User: What is the target, and where does the binder sit?

Reply: It is MsrA, a peptide methionine sulfoxide reductase from Methanolobus. The site combines a patch of strands with neighbouring loops. Structures and outcomes here are all computed predictions, with no binding measured.

User: Here is the target: MLESGYEIATFAAGSFWRAEAIFRKVQGVIATAVGFMGGSVKFPTYEQVSEGNTGHVEAVQVVFDPQKVRYEKLLELFWVLHNPTVSGEEGPEVQSQYRSVIFYHNERQRDLAVSSKKKQESSGKFKRSIATEIVPATRFYKAREYHQQYYEKMDGGKKLR

And the starting minibinder: QDFFEITEEDFFELLELAKDDPKAQRIARSLLKQFRKSKGNSEKRKKIFDRFWDLANYVQEQQ

Folding the sequences together gives this model.
């Protein structure tokens, strides 16, 4: 928990451009950043991560006010915004930067994420196994400014003239 | 925002990564000194962030 009383959540749910755009629309989200997490290569470039040999995934970090939006709500959105099934069956060593991962920052987040995944597995919504990993958050390597709020900047297309 | 700003720990990680590159070490230490002096100056912090990542990517690519 941050000194401000805000919390951080970190999700990998496919392209971080799209994921960030979606999370930023949630009332109670204070700030977001996109970057890389989960691999062993330090200070990776976007190009290196896309080559698939760093172990990193594209991740979005979400700073939120827990009095306005709860972590459980962010989890609900996480499951809806991407397909959490089968992409890992394309080969373990070629698992893409788009792998589905919930990176927890504390035991409460871990317990909620595990419970949420179990609920999704029981729901009958998915025809294949949910492949989402639930692991501790590690070092977040923030991507360059070009990647931050990418669709928001593109949606304001007038700024790109 | 301040939530995602680089930290002194990031500089120490870069210094370790660059342990065999004296020029990169000098630049990283200079940037750390500038970082420490720039508290509360968001414009300087943005420039330091860009230079930090340029150096970090260079050092990483030499591995």
């Amino acid at each position: 928990m941050l000194e401000s009383g805000y919390e951080i959540a970190t999700f990998a749910a496919g392209s971080f451009w799209r994921a960030e755009a979606i999370f930023r629309k949630v009332q109670g989200v204070i700030a977001t950043a996109v970057g890389f997490m989960g691999g062993s290569v330090k200070f990776p470039t976007y190009e290196q991560v896309s080559e698939g040999n760093t172990g990193h995934v594209e991740a979005v970090q979400v700073v939120f006010d827990p009095q306005k939006v709860r972590y459980e709500k962010l989890l609900e959105l996480f499951w809806v915004l991407h397909n959490p099934t089968v992409s890992g069956e394309e080969g373990p060593e070629v698992q893409s930067q788009y792998r589905s991962v919930i990176f927890y920052h504390n035991e409460r987040q871990r317990d909620l994420a595990v419970s949420s995944k179990k609920k999704q597995e029981s729901s009958g919504k998915f025809k294949r196994s949910i492949a989402t990993e639930i692991v501790p958050a590690t070092r977040f390597y923030k991507a360059r400014e070009y990647h931050q709020q990418y669709y928001e900047k593109m949606d304001g297309g007038k700024k790109l003239r | 925002q301040d939530f995602f700003e680089i930290t002194e720990e990031d500089f120490f990680e870069l210094l370790e990564l660059a342990k065999d590159d004296p020029k990169a070490q000098r630049i990283a230490r200079s940037l750390l000194k500038q970082f420490r002096k720039s508290k509360g100056n968001s414009e300087k912090r943005k420039k330091i962030f860009d230079r930090f990542w340029d150096l970090a990517n260079y050092v990483q690519e030499q591995q």

How do they meet?

Reply: Binder loop residues F3 and F4 lie on the strand patch. Binder helices 1 and 3 surround target F43, with salt bridges to target K42, R139 and R144. This design is our reference until a candidate improves on it.

User: What does the replacement F4Y do?

Reply: It is predicted to bind worse. Binder F4 rests against target A31, T32, A33, Q61, V63 and K142, whereas the tyrosine candidate cannot be placed reliably. The added hydroxyl may fit poorly there.

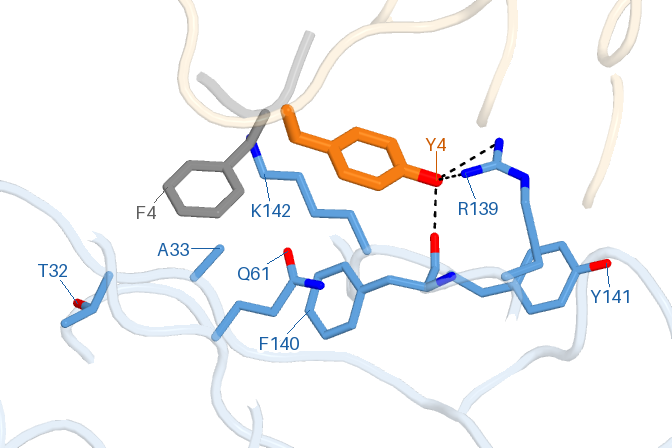
Binder F4Y near target T32, A33, Q61 and K142, with the old side chain gray, the new one orange and target residues blue. In every panel, a dashed line is a polar contact in that particular model; the description keeps to bonds found in a majority of the models.

User: And R26Q, in helix 2?

Reply: The prediction is essentially unchanged, so the reference stays. Neither side chain keeps hold of the target, though binder L14 loses contact with target F43.

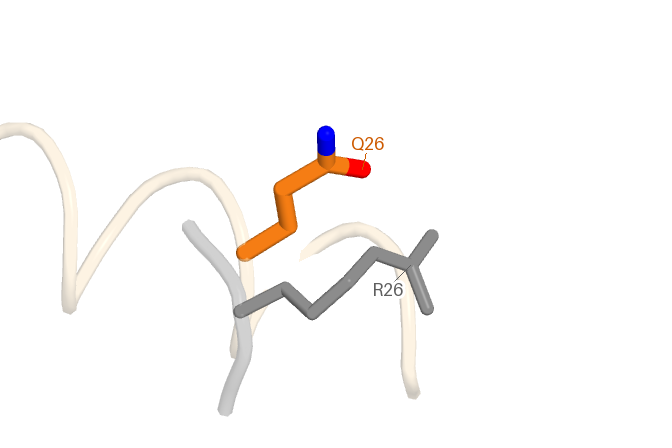
R26Q, with no target residue near enough to draw.

User: How about W53Y with A56L?

Reply: The pair is expected to hurt. In helix 3, W53 spans target F43, Y141 and R144, and A56 meets target F43. The candidate's placement is uncertain; a smaller ring or crowding by leucine could be responsible.

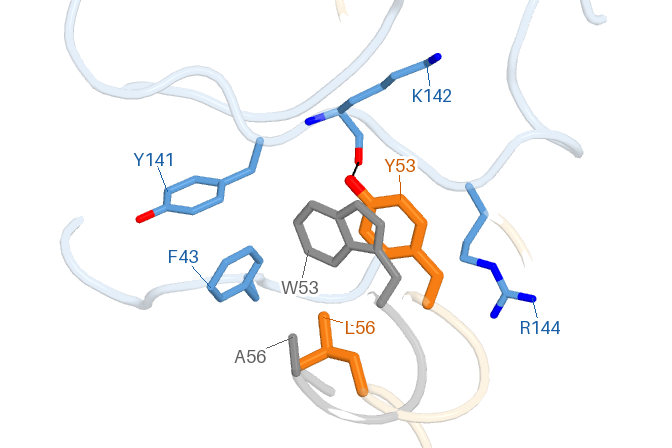
W53Y and A56L beside target F43, Y141, K142 and R144.

User: F4I and L14Q?

Reply: The predicted effect is negative, and no dependable binding arrangement emerges. Isoleucine removes the ring from the strand patch, while glutamine puts a polar group where helix 1 touches target F43. Either could contribute.

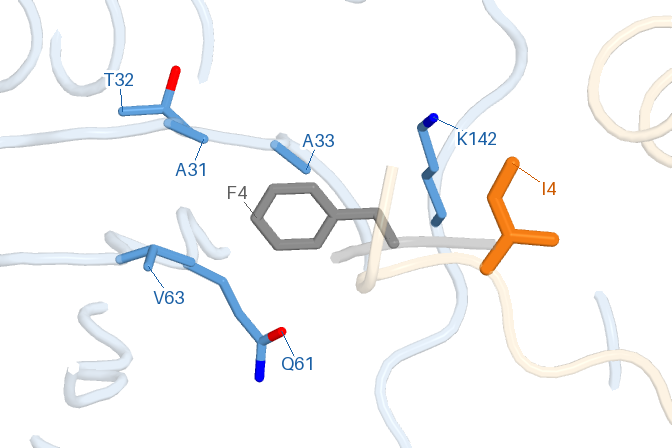
F4I near target A31, T32, A33, Q61 and V63.

User: What about F3H with L17N?

Reply: That candidate is predicted to bind far worse, with no trustworthy placement. Binder F3 lies against target L2, Y6, I30, A31 and V63, and binder L17 against target F43. Both replacements make greasy contacts more polar, a plausible cause.

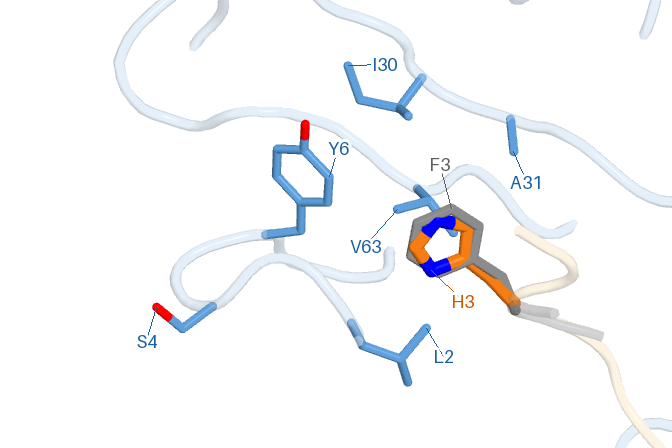
F3H near target L2, Y6, I30 and V63.

User: F3P together with Q60N?

Reply: These are expected to hurt. Proline retains only target A31 from the ring's contacts. In helix 3, the shorter N60 still hydrogen-bonds to target Q48 but loses target V41. A new salt bridge from binder D2 to target K142 apparently does not compensate.

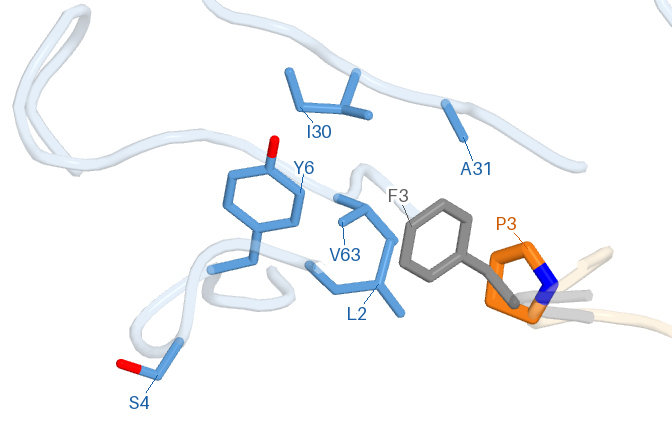
F3P near target Y6, I30, A31 and V63.

User: What happens with E43A and E61K?

Reply: The predicted effect is positive, and both enter the reference. In helix 3, position 43 has no lasting target contact, and position 61 only grazes target T45 and Q48, before and after. The contacts do not explain the gain.

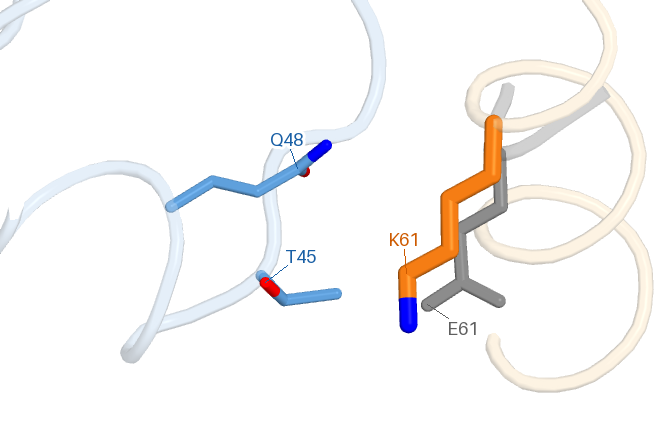
E61K beside target T45 and Q48.

User: And F3P with Q60N on this new reference?

Reply: Here they are predicted to bind much worse. The ring on the strand patch is again removed and the side chain reaching target V41 shortened, and this time the binder finds no convincing position.

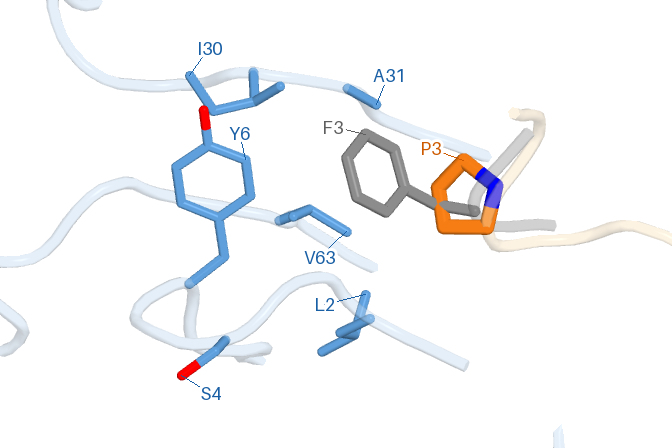
F3P beside target L2, Y6, I30 and V63.

User: What does A56G do?

Reply: It is expected to help, and is carried forward. Alanine sits against target F43, which glycine only brushes. However, binder E13 now rests on target Y141, and binder L17 and Q60 on target K42. Losing the methyl may let the helices settle more snugly around that loop.

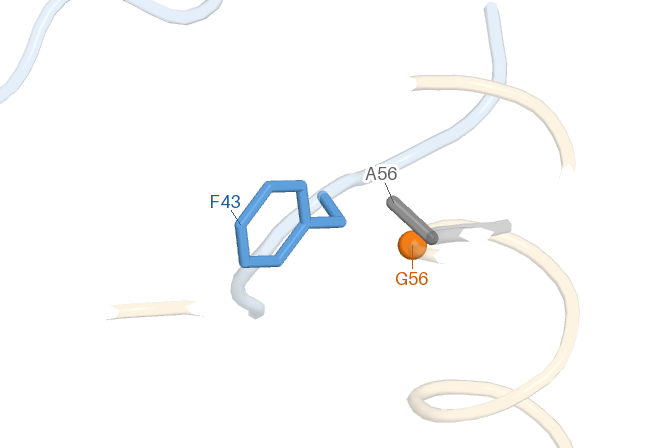
A56G beside target F43.

User: L17D with F49W?

Reply: This candidate is predicted to bind worse. Binder position 17 trades nonpolar contact with target K42 and F43 for a salt bridge to K42. In helix 3, F49 has no persistent contact in this reference, while tryptophan reaches target K142 and R144. Binder N57 and Q60 gain hydrogen bonds, but binder E13 loses target F43 and Y141, so the losses may outweigh the additions.

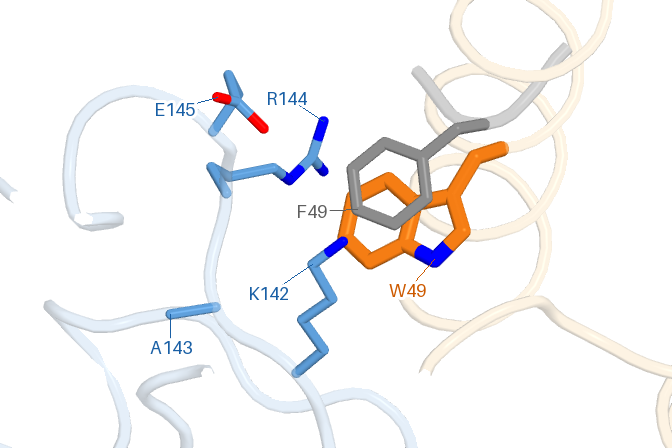
F49W near target K142, A143, R144 and E145.

User: How does D50I fare?

Reply: Its predicted effect is negative. D50, in helix 3, skims target R144, and isoleucine makes no stable contact. Despite gains elsewhere, binder F4 loses target K142, binder L17 loses target K42, and binder Q60 loses its backbone hydrogen bond to target F43. An acid near the arginine may be useful.

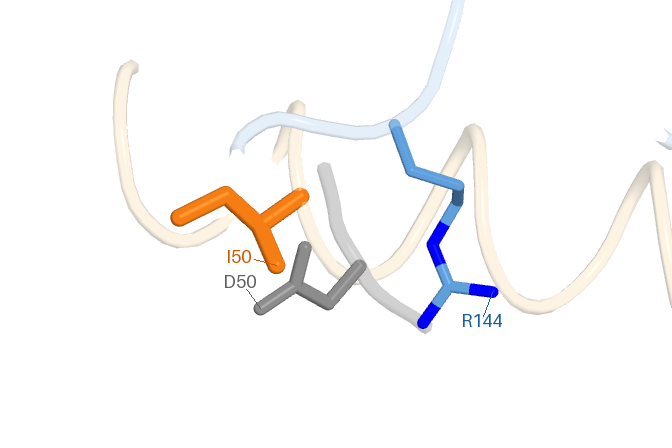
D50I beside target R144.

User: And L14S with D50G?

Reply: They are expected to hurt badly, leaving the binder's position unresolved. Serine removes nonpolar bulk beside target F43, and glycine removes the acid near target R144 and may loosen helix 3. Their shares cannot be separated.

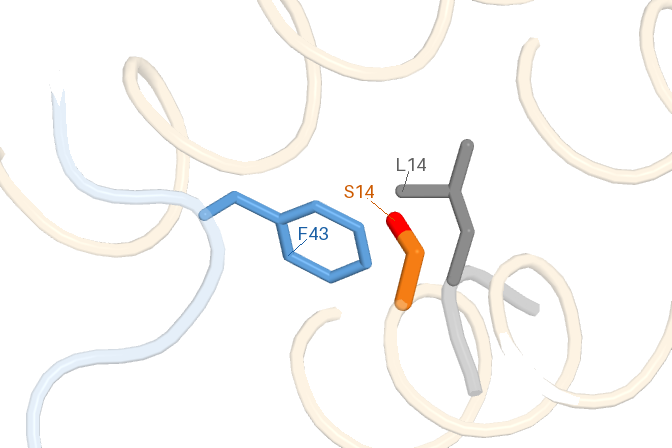
L14S beside target F43.

User: What about F4L and E13D?

Reply: Predicted binding is far worse. Leucine gains target I8 but gives up target A31 and K142. In helix 1, aspartate keeps the salt bridge to target R139 but loses glutamate's contacts with target K42, F43 and Y141, including the hydrogen bond to Y141. Reach seems to matter alongside charge.

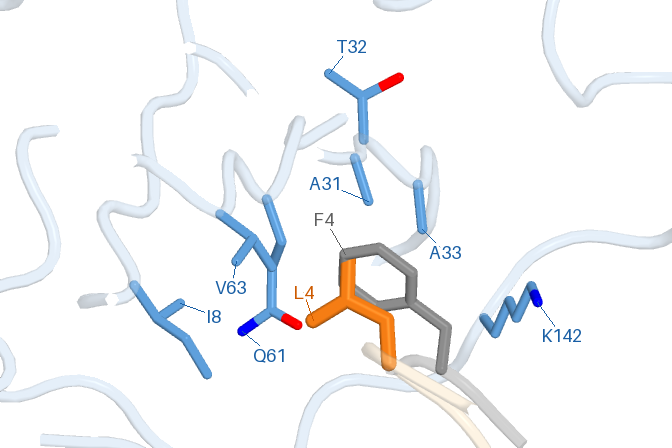
F4L near target I8, T32, A33, Q61 and V63.

User: F3K with E13H?

Reply: The predicted effect is strongly negative, and the binder sits differently. Lysine holds none of the ring's hydrophobic contacts. Histidine hydrogen-bonds to the backbone of target K42, but the links to target R139 and Y141 are gone. Disturbing both regions probably explains the shift.

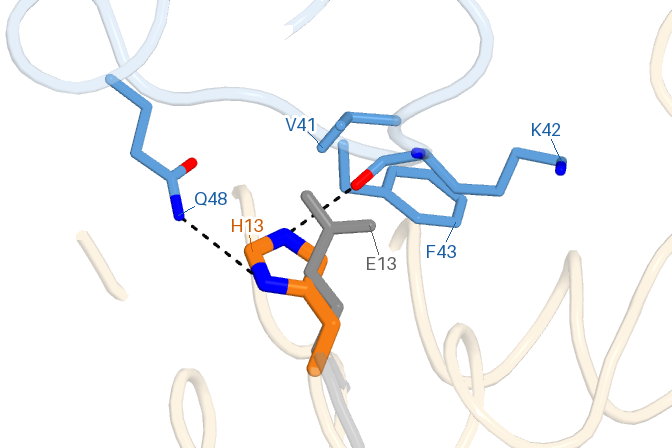
E13H near target V41, K42, F43 and Q48, with the old binder laid onto the new pose.

User: D50I combined with Q60N?

Reply: The combination is expected to hurt. Isoleucine, like aspartate, just grazes target R144. Binder N60 keeps the hydrogen bonds to target Q48 and the F43 backbone, but leans on F43 instead of target V41 and K42. D50I is unfavorable alone, so it could account for the drop.

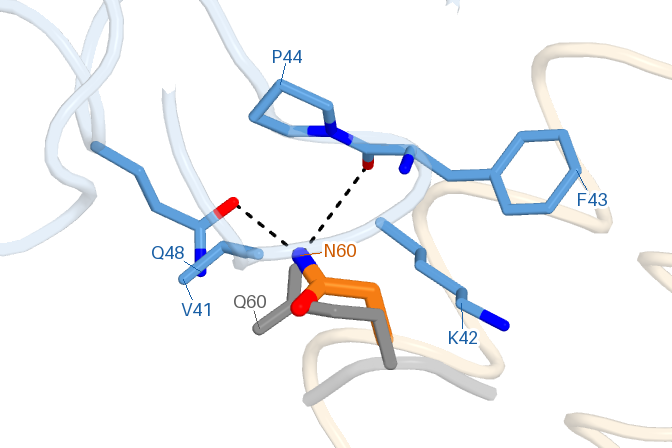
Q60N near target V41, K42, F43 and Q48.

User: How about F3Y and F49N?

Reply: This candidate is predicted to bind better and becomes the reference. Tyrosine keeps a ring against target Y6, I30 and V63, exchanging target A31 for L2. Binder position 49 has no regular contact either way, while binder W53 gains target K142. Either replacement could supply the benefit.

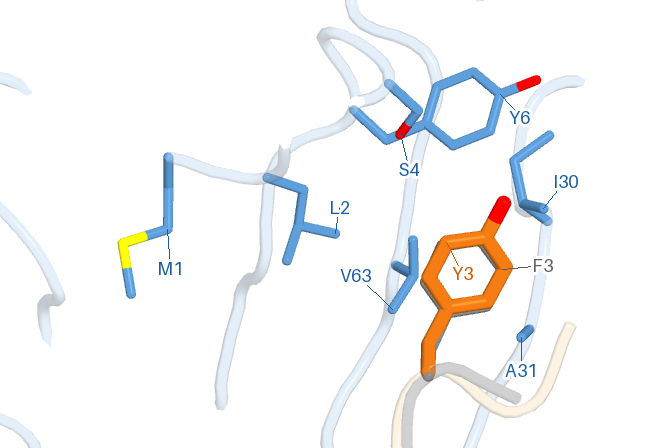
F3Y near target L2, Y6, I30 and V63.

User: And F4L alone?

Reply: It is expected to hurt. Leucine retains target T32, A33, Q61 and V63 but misses A31 and K142, suggesting that it cannot cover the patch as the flat ring does.

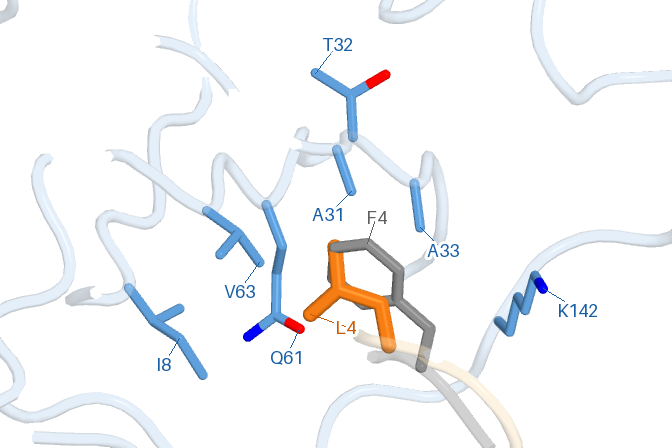
F4L beside target A31, T32, A33, V63 and K142.

User: Y58E with Q60N?

Reply: Predicted binding stays about level, and the reference is kept. Position 58, in helix 3, engages the target with neither residue. Binder N60 keeps contact with target F43 and the hydrogen bond to target Q48, but loses target V41, K42 and the backbone hydrogen bond. Those seem dispensable here, unless Y58E offsets their loss.

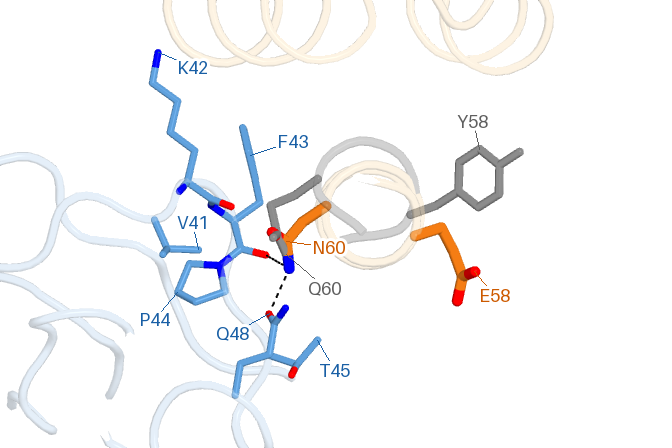
Q60N and Y58E near target V41, F43, T45 and Q48.

User: Which design is best overall?

Reply: The one carrying F3Y, E43A, F49N, A56G and E61K. It is predicted to bind far better than the start, with a confidently modelled interface.

Its sequence is: QDYFEITEEDFFELLELAKDDPKAQRIARSLLKQFRKSKGNSAKRKKINDRFWDLGNYVQKQQ

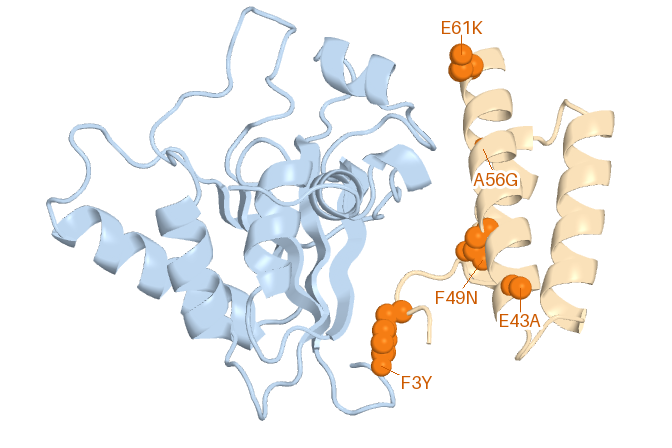
The final complex, target pale blue and binder pale orange, with side chains that differ from the start as orange spheres.

User: So what does this target want from a binder?

Reply: The predictions favor two aromatic rings on the strand patch: tyrosine or phenylalanine at binder position 3, and specifically phenylalanine at 4. Around target F43 they favor nonpolar binder residues L14, L17, F52 and W53, with glycine at 56 apparently leaving room.

The favored design also has polar anchors. Binder D10 and E13 pair with target R139, E13 also reaches target Y141, and binder D54 pairs with target R144. Binder N57 hydrogen-bonds to the target F43 backbone, and an amide at binder 60 to target Q48.

The predictions argue against tyrosine or leucine at binder 4 and isoleucine at 50. They also disfavor proline, histidine or lysine at 3, polar residues at 14 or 17, replacing E13, and W53Y with A56L, though that evidence comes only from paired replacements.